Q: The target is a CdiI immunity protein domain-containing protein from Paenibacillus, with this sequence: MNDHIFVEMLIQYITDATPLEESLVRVIISHSSFIEMLKEDEEFVGHYPLEYWAQQVLDETVQRMRSALDALQKNN

The starting nanobody, numbered sequentially along its chain, is: EVQLVESGGGLVQAGGSLRLSCAASGSIDIIIMMGWYRQAPGKQRVVVASITSYGRPLYSNSVKGRFTISRDNAKNTVYLQMNSLKPEDTAVYYCWLSNADMNSYWGQGTQVTVSS

Co-folded model of the target and the binder:
């Protein structure tokens, strides 16, 4: 899945637009809903610009981190 | 605001070459990437090649080895050298730019037609 040019473009964009290191960006994208949607419906993914998916991946990552912190603080 | 102006399209025989150019002007924020998409009749617009501001290129598998993307930072211009053209490369080619503020800009498109 990481061989798709659009995936590599998204990795480059987020790495260059944020302080995140490339290796972390690759992990974030590999676990994202973007990757699942790309597998299920590549044509749908292509209807939206790179920046749309960058924002979706970053927003999703923030929500996952918030949920993980909440779970740790709840002793669950 | 950013304006993108493409040039260099046209009609060429299979096996031939074309060089596309795209100049960016206007209120240019920090550019992250520039590149080229194409849209064949009845199909969705797809990425062909991109290049970062520091010169790292990416290519779709369909053009790898045949097309070369480059940029001239002094002119804010990106180029696409298209060699060994095939009829399936026939499309409208769109210049594209993405900046650090998550904004993207598109050119009006230039037609490339490759005859057999």
């Amino acid at each position: 899945m990481n061989d798709h040019i659009f995936v590599e473009m998204l990795i480059q964009y987020i790495t260059d637009a944020t302080p995140l290191e490339e290796s972390l960006v690759r992990v974030i994208i590999s676990h994202s809903s973007f990757i699942e949607m790309l597998k299920e419906d590549e044509e749908f993914v292509g209807h939206y610009p790179l920046e749309y998916w960058a924002q979706q991946v970053l927003d999703e990552t923030v929500q996952r981190m918030r949920s993980a912190l909440d779970a740790l603080q709840k002793n669950n | 605001e950013v304006q993108l102006v493409e040039s260099g399209g046209g009609l060429v025989q299979a096996g031939g070459s074309l060089r596309l150019s795209c100049a960016a002007s206007g209120s240019i924020d920090i550019i992250i990437m520039m590149g080229w998409y194409r849209q064949a009749p009845g199909k969705q617009r797809v990425v062909v090649a991109s290049i970062t501001s520091y010169g790292r290129p990416l290519y779709s598998n369909s053009v790898k080895g045949r097309f070369t993307i480059s940029r001239d930072n002094a002119k804010n211009t990106v180029y696409l050298q298209m060699n060994s053209l095939k009829p399936e490369d026939t499309a409208v080619y769109y210049c594209w730019l993405s900046n650090a503020d998550m904004n993207s800009y598109w050119g009006q498109g230039t037609q490339v037609t490759v005859s057999s």

A: All structures and changes in binding described here are predictions, not measurements.

Q: In the binder, Tyr54 packs against and hydrogen-bonds to target Asp16, while Ser104 hydrogen-bonds to target Glu51. How would Y54Q/S104D change engagement with the target?

A: It is predicted to weaken engagement, so the starting design remains the baseline. No reliable pose emerges. An aspartate could repel target Glu51, and glutamine gives up the ring that rests on Asp16, so either mutation may be responsible.

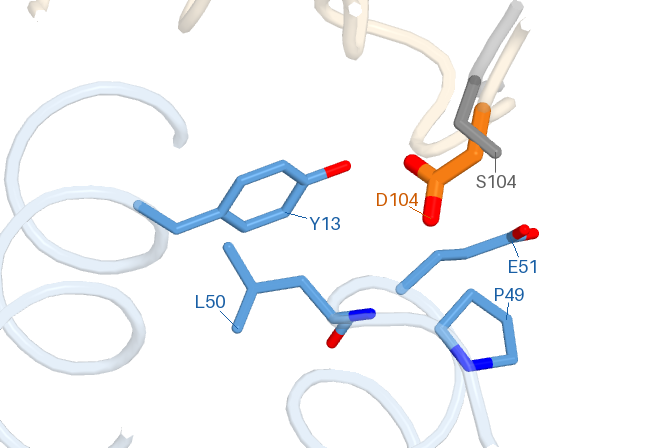
S104D is shown near target Tyr13, Pro49, Leu50 and Glu51, with the old side chain gray, the new one orange and target residues blue. These views use one predicted model apiece and draw its polar contacts as dashes; some don't hold up in repeat predictions, and the text doesn't count them.

Q: Binder Leu58 sits against target Ile5, Glu8, Met9 and Gln12, and binder Ser98 hydrogen-bonds to target Glu51. Would L58I/S98Y outcompete the baseline?

A: No, it is predicted to lose. Its placement is uncertain, but isoleucine branches closer to the backbone and may fit the helix less well, while tyrosine needs far more room than serine.

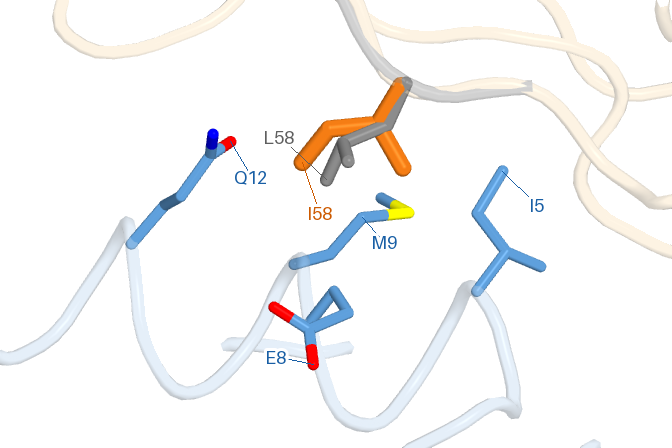
L58I is superimposed on the earlier design's pose beside target Ile5, Glu8, Met9 and Gln12.

Q: Binder Met102 touches target Tyr13, Glu51 and Gln55, and its backbone hydrogen-bonds to that tyrosine. Can I order S98L/M102F, which also replaces the serine bonded to Glu51, without worrying about losing binding?

A: No, binding is expected to drop. Leucine cannot make serine's side-chain hydrogen bond, but without a dependable pose the contacts do not explain the loss.

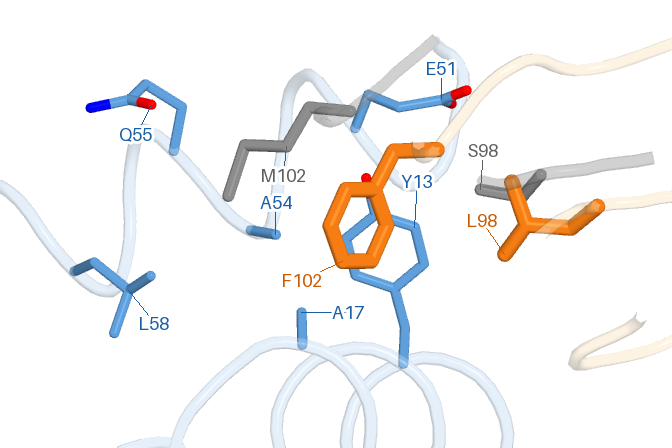
S98L/M102F is shown with target Tyr13, Ala17, Glu51, Ala54, Gln55 and Leu58.

Q: Binder Met33 lies against target Met9, Gln12 and Tyr13, and the backbone of binder Asn99 bonds to that same tyrosine. What is the net effect of M33L/N99F?

A: A net loss in predicted binding, with no clear bound arrangement. Branched leucine may follow this surface less well than flexible methionine, or phenylalanine may disturb the CDR3 loop.

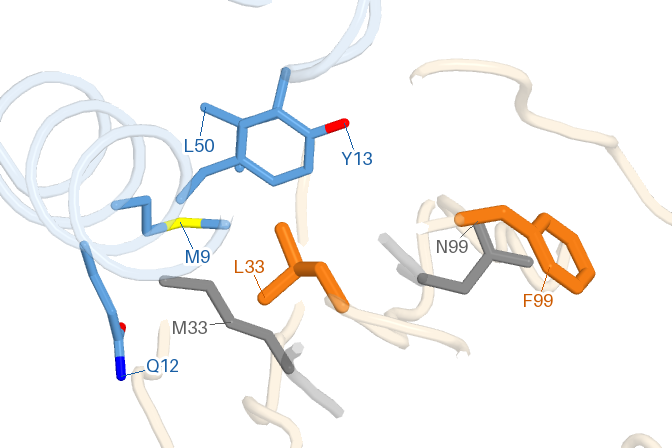
M33L/N99F appears beside target Met9, Gln12, Tyr13 and Leu50.

Q: Binder Ser53 has no lasting target contact, whereas Met102 meets target Tyr13, Glu51 and Gln55. Does S53K/M102F favor or disfavor binding?

A: It favors binding in the predictions and becomes the baseline. Phe102 keeps the backbone bond to Tyr13 and packs against target Tyr13, Glu51, Ala54 and Leu58, while binder Lys53 only grazes target Asp16. Binder Ile32 also gains contact with target Ala17, and binder Ser104 adds a backbone bond to Glu51. The ring plausibly suits this largely nonpolar patch, and lysine may complement the acidic surface, though their contributions cannot be separated.

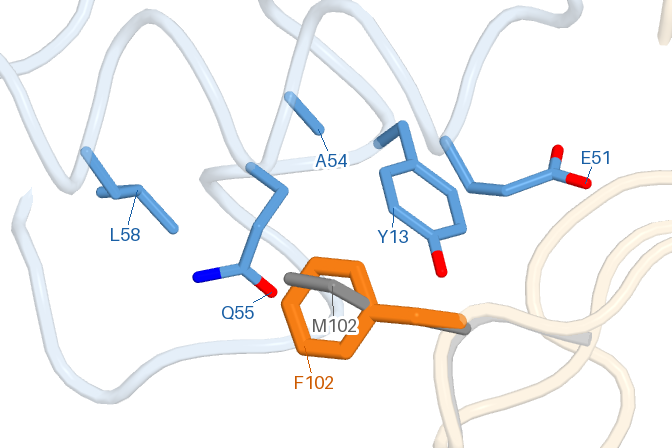
M102F is shown among target Tyr13, Glu51, Ala54, Gln55 and Leu58.

Q: L58V/F102R replaces that ring and the binder leucine lying on target Ile5, Glu8, Met9 and Gln12. How would it change engagement?

A: It greatly weakens predicted engagement, leaving no trustworthy pose. Valine may be too short to cover the helix, and arginine brings a charge to nonpolar target Ala54 and Leu58, which nearby Glu51 may not offset.

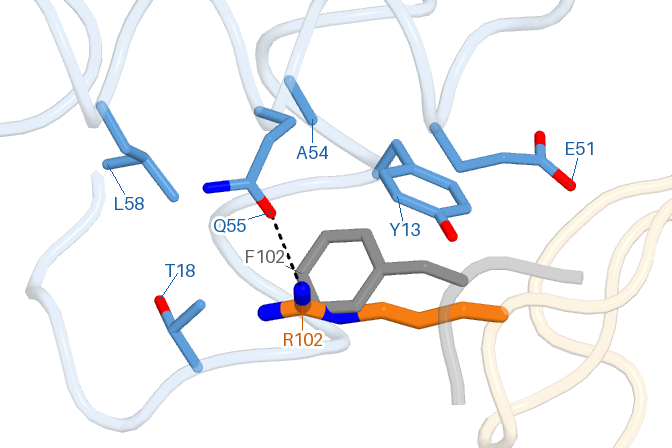
F102R is drawn with target Tyr13, Thr18, Glu51, Ala54, Gln55 and Leu58.

Q: Binder Arg56 touches target Gln12 and forms a salt bridge with Glu22, although it lies near the target's like-charged Arg26. Binder Ser104 bonds to target Glu51. Would R56E/S104R outcompete the baseline?

A: No, it is expected to lose by a wide margin, and its position is unresolved. Reversing the charge at 56 probably turns attraction to Glu22 into repulsion, and arginine may be too long to replace serine's close hydrogen bond.

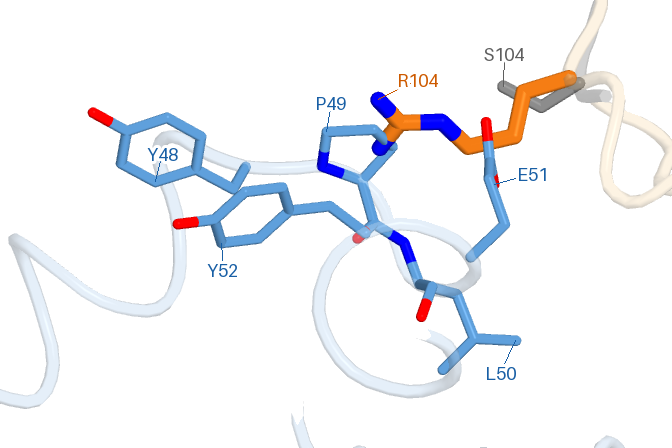
S104R is overlaid on the earlier design's pose near target Tyr48, Pro49, Leu50, Glu51 and Tyr52.

Q: Binder Lys53 brushes target Asp16, and binder Leu58 covers the patch around target Ile5 and Met9. Can I order K53N/L58V without risking binding?

A: No, predicted binding drops sharply, with no settled pose. Both variants containing L58V fare badly, which suggests lost packing, although removing lysine's positive charge could also matter.

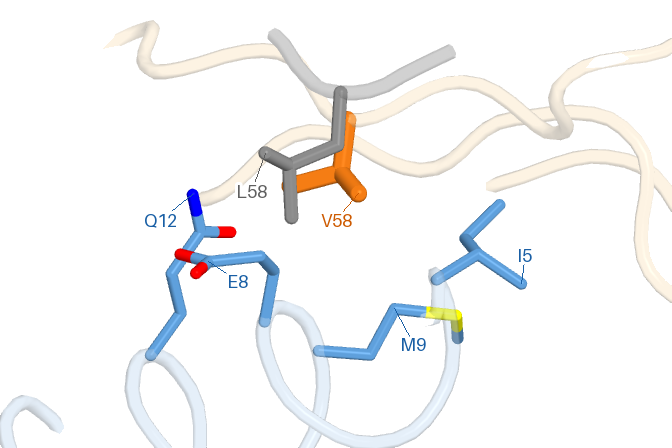
L58V is shown against target Ile5, Glu8, Met9 and Gln12.

Q: Binder Phe102 contacts target Tyr13, Glu51, Ala54 and Leu58, while binder Asn103 just reaches that glutamate. What is the net effect of F102W/N103T?

A: A large net loss in computed binding. The new contacts are uncertain. Tryptophan is still aromatic but may be too bulky here, and threonine could alter the adjoining backbone.

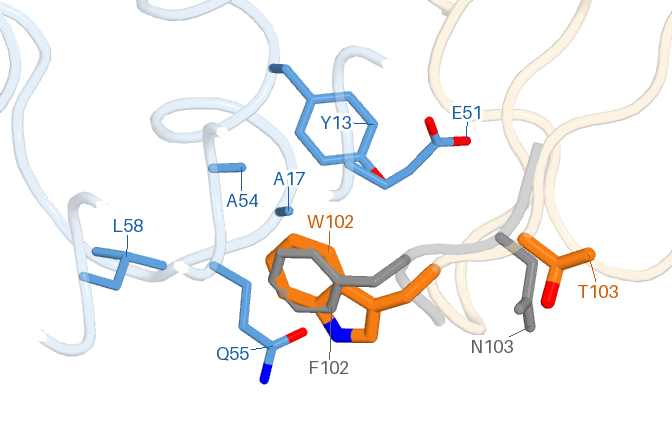
F102W/N103T appears with target Tyr13, Ala17, Glu51, Ala54, Gln55 and Leu58.

Q: Binder Ile32 rests on target Tyr13, Asp16 and Ala17, and binder Asn103 skims target Glu51. Comment on whether I32R/N103F favors binding.

A: It strongly disfavors binding in the predictions, which give no convincing complex. Arginine could in principle pair with Asp16, but losing isoleucine's compact nonpolar packing may cost more. The added phenylalanine may also contribute.

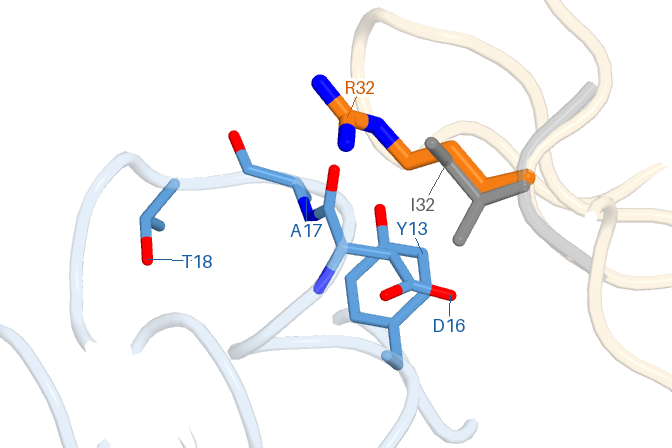
I32R is placed on the earlier design's pose beside target Tyr13, Asp16, Ala17 and Thr18.

Q: Binder Ser50 touches target Met9, and binder Phe102 spans the patch from target Tyr13 to Leu58. How would S50T/F102N change engagement?

A: Modelled engagement becomes much weaker, with no reliable pose. Small, polar asparagine probably cannot replace the ring's packing, and threonine's extra methyl group may crowd Met9.

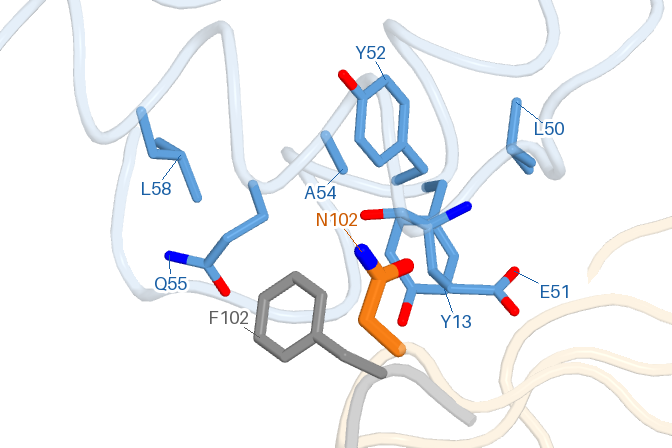
F102N is superimposed on the earlier design's pose among target residues including Tyr13, Glu51, Ala54 and Leu58.

Q: Binder Ser50 and Leu58 both touch target Met9, with the leucine also reaching Ile5, Glu8 and Gln12. Would S50T/L58R outcompete the baseline?

A: No, it is predicted to fall far behind and cannot be placed with confidence. Arginine would put a charge against hydrophobic Ile5 and Met9, and crowding by threonine is again possible.

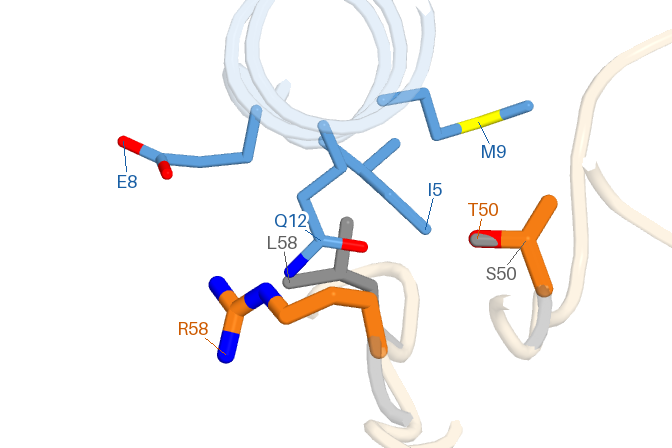
S50T/L58R is overlaid on the earlier design's pose with target Ile5, Glu8, Met9 and Gln12.

Q: L58I/S104H changes that same leucine on the target's first helix and the binder serine bonded to target Glu51. Can I order it without worrying about binding?

A: No, binding is expected to drop. Yet binder Ile58 touches the same target residues as leucine, and binder His104 hydrogen-bonds to Glu51 while packing against it and target Pro49. Binder Arg56 even gains a hydrogen bond to target Gln12, and binder Ser98 now packs against Glu51. These contacts do not explain the loss; touching the same neighbors need not mean fitting them equally well.

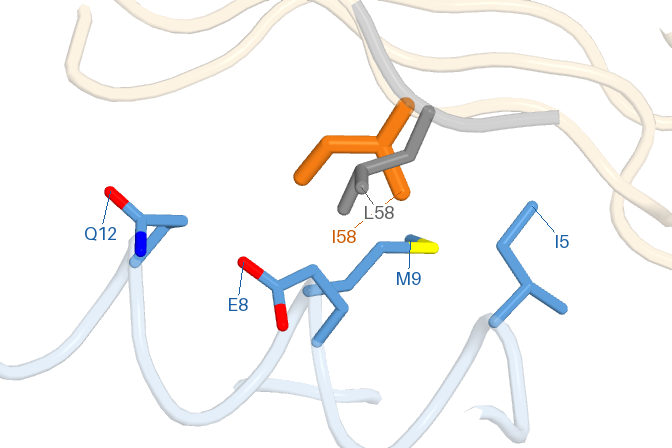
L58I is shown beside target Ile5, Glu8, Met9 and Gln12.

Q: Binder Thr52 leans on target Gln12, while binder Pro57 makes no consistent contact. What is the net effect of T52E/P57T?

A: A net gain in predicted binding, making this the baseline. Glu52 loses the Gln12 contact and sits near the like charge of target Asp16, and Thr57 has no steady partner. However, binder Lys53 now packs against Asp16 and hydrogen-bonds to its backbone. The benefit may therefore be indirect, through an adjustment of the CDR2 loop.

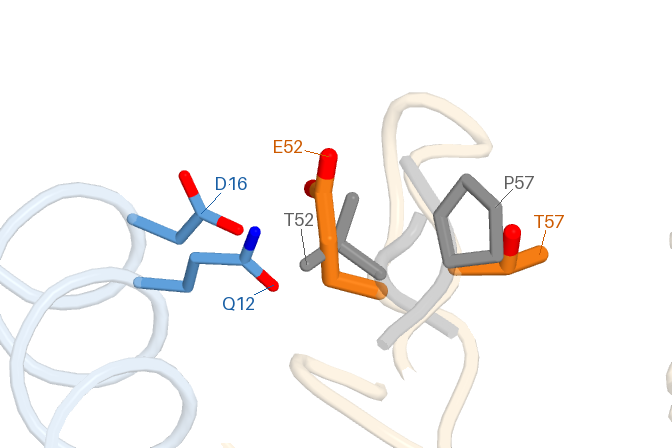
T52E/P57T is drawn with target Gln12 and Asp16.

Q: In this baseline, binder Tyr54 rests on target Asp16 and binder Ser98 on target Tyr13. Does Y54R/S98L favor or disfavor binding?

A: It strongly disfavors predicted binding, and no clear pose emerges. Arginine's charge may be a poor exchange for tyrosine's flat packing surface, even beside an aspartate, but the leucine's share is unknown.

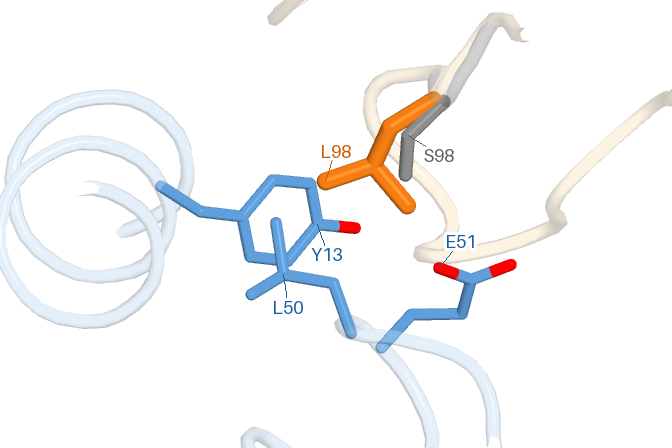
S98L is placed on the earlier design's pose near target Tyr13, Leu50 and Glu51.

Q: E52S/S98L replaces the binder glutamate near target Asp16 and the serine on target Tyr13. How would it change engagement?

A: It strengthens modelled engagement and becomes the baseline. Binder Leu98 packs against target Tyr13, Leu50 and Glu51, while binder Ser52 lightly touches target Gln12 and Asp16. Binder Lys53 loses its packing and bond with Asp16, and binder Ser104 its backbone bond to Glu51. Relief of charge repulsion and added nonpolar packing plausibly outweigh those losses. Since S98L also appears in two losing variants, its value may depend on the accompanying residues.

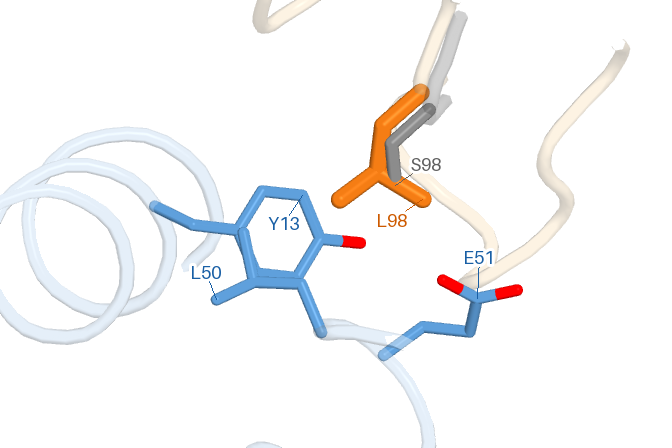
S98L is shown with target Tyr13, Leu50 and Glu51.

Q: Binder Ser50 adjoins target Met9, and binder Phe102 now touches target Tyr13, Glu51, Ala54, Gln55 and Leu58. Can I order S50D/F102Y without losing binding?

A: No, computed binding falls steeply, with no dependable pose. Burying aspartate against methionine would probably be costly, and tyrosine's hydroxyl may lack room or a partner.

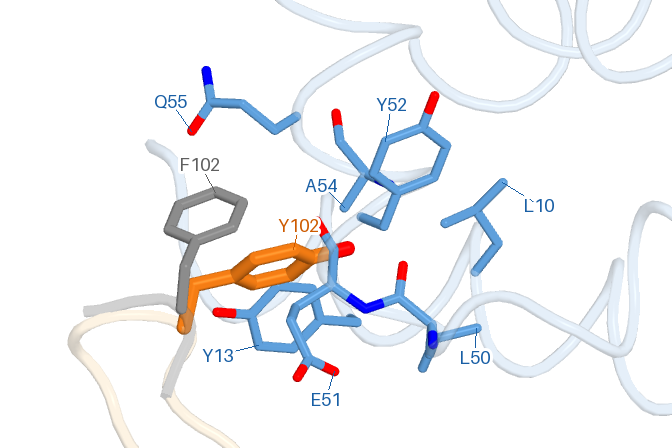
F102Y is overlaid on the earlier design's pose among target residues including Leu10, Tyr13, Glu51 and Ala54.

Q: Neither Ile30 nor Asn103 of the binder has a steady target contact in this baseline. What is the net effect of I30N/N103Q?

A: A net gain in predicted binding, so both mutations are carried forward. Neither Asn30 nor Gln103 contacts the target consistently, so the interface offers no direct explanation. An effect on loop shape is possible.

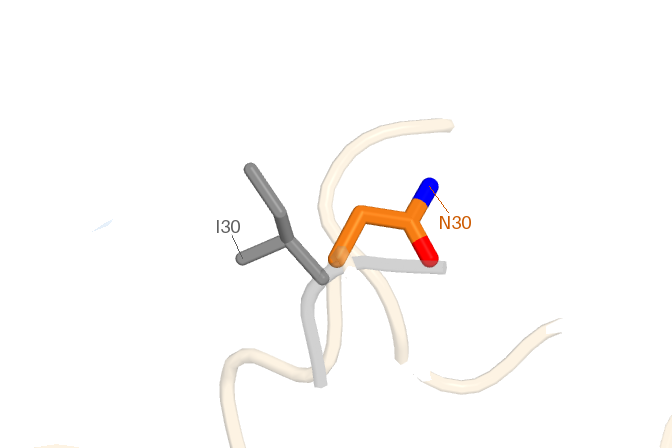
I30N is shown with no target residue close enough to draw.

Q: Binder Tyr59 grazes target Ile5, and binder Phe102 sits against target Tyr13, Glu51, Ala54 and Leu58. Comment on whether Y59I/F102Q favors binding.

A: It strongly disfavors binding in the predictions, and the pose is unresolved. As with asparagine at 102, a polar amide probably cannot stand in for the ring, though losing Tyr59 may also unsettle CDR2.

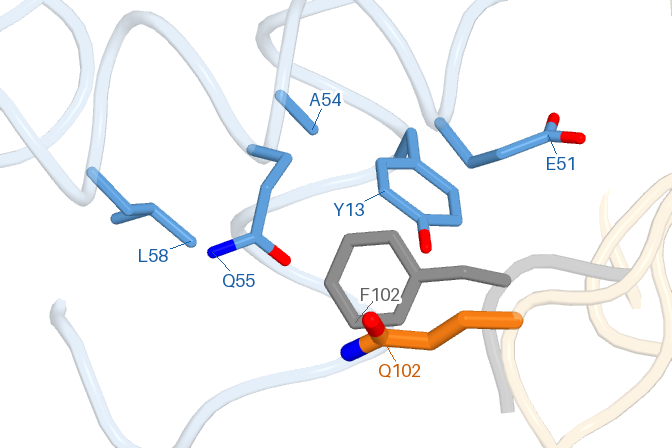
F102Q appears with target Tyr13, Glu51, Ala54, Gln55 and Leu58.

Q: Which design is best overall?

A: The one carrying I30N/T52S/S53K/P57T/S98L/M102F/N103Q. It is predicted to bind far better than the start, with a confidently modelled interface. Its sequence is: EVQLVESGGGLVQAGGSLRLSCAASGSIDNIIMMGWYRQAPGKQRVVVASISKYGRTLYSNSVKGRFTISRDNAKNTVYLQMNSLKPEDTAVYYCWLLNADFQSYWGQGTQVTVSS

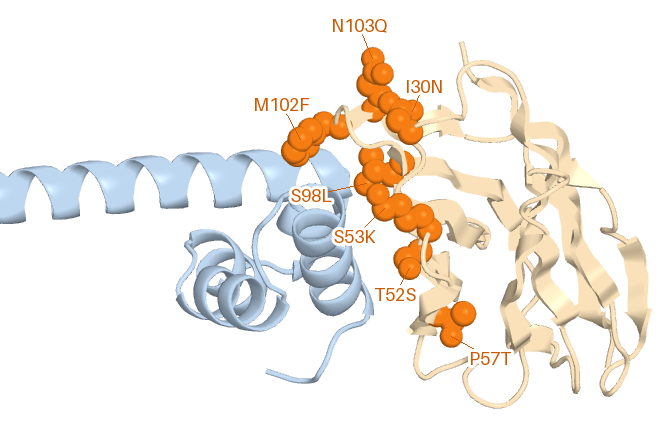
The final complex is shown with the target pale blue, the binder pale orange and side chains that differ from the start as orange spheres.

Q: What does this target want from a binder?

A: The predictions favor closely fitted nonpolar side chains on two neighboring helical patches. Around target Tyr13, binder Ile32, Leu98 and Phe102 supply packing, with the phenyl ring extending to target Ala54 and Leu58. The backbones of binder Asn99 and Phe102 hydrogen-bond to that tyrosine. Around target Met9 sit binder Val47, Leu58, Trp96 and the small Ser50, while binder Met33 bridges both patches.

Polar contacts complete the favored interface. Binder Arg56 forms salt bridges with target Asp16 and Glu22, binder Tyr54 rests on that aspartate, binder Ser104 hydrogen-bonds to target Glu51, and binder Gln44 bonds to the backbone of target Glu43.

Because every variant changes two residues, lessons about single positions remain inferences. Within that limit, the predictions favor phenylalanine at binder position 102 over polar, charged or larger aromatic residues, leucine at 58 over isoleucine, valine or arginine, and serine at 50 and 104. They argue against reversing the charge of binder Arg56, and against trading a packing residue for arginine merely because an acidic target residue is nearby.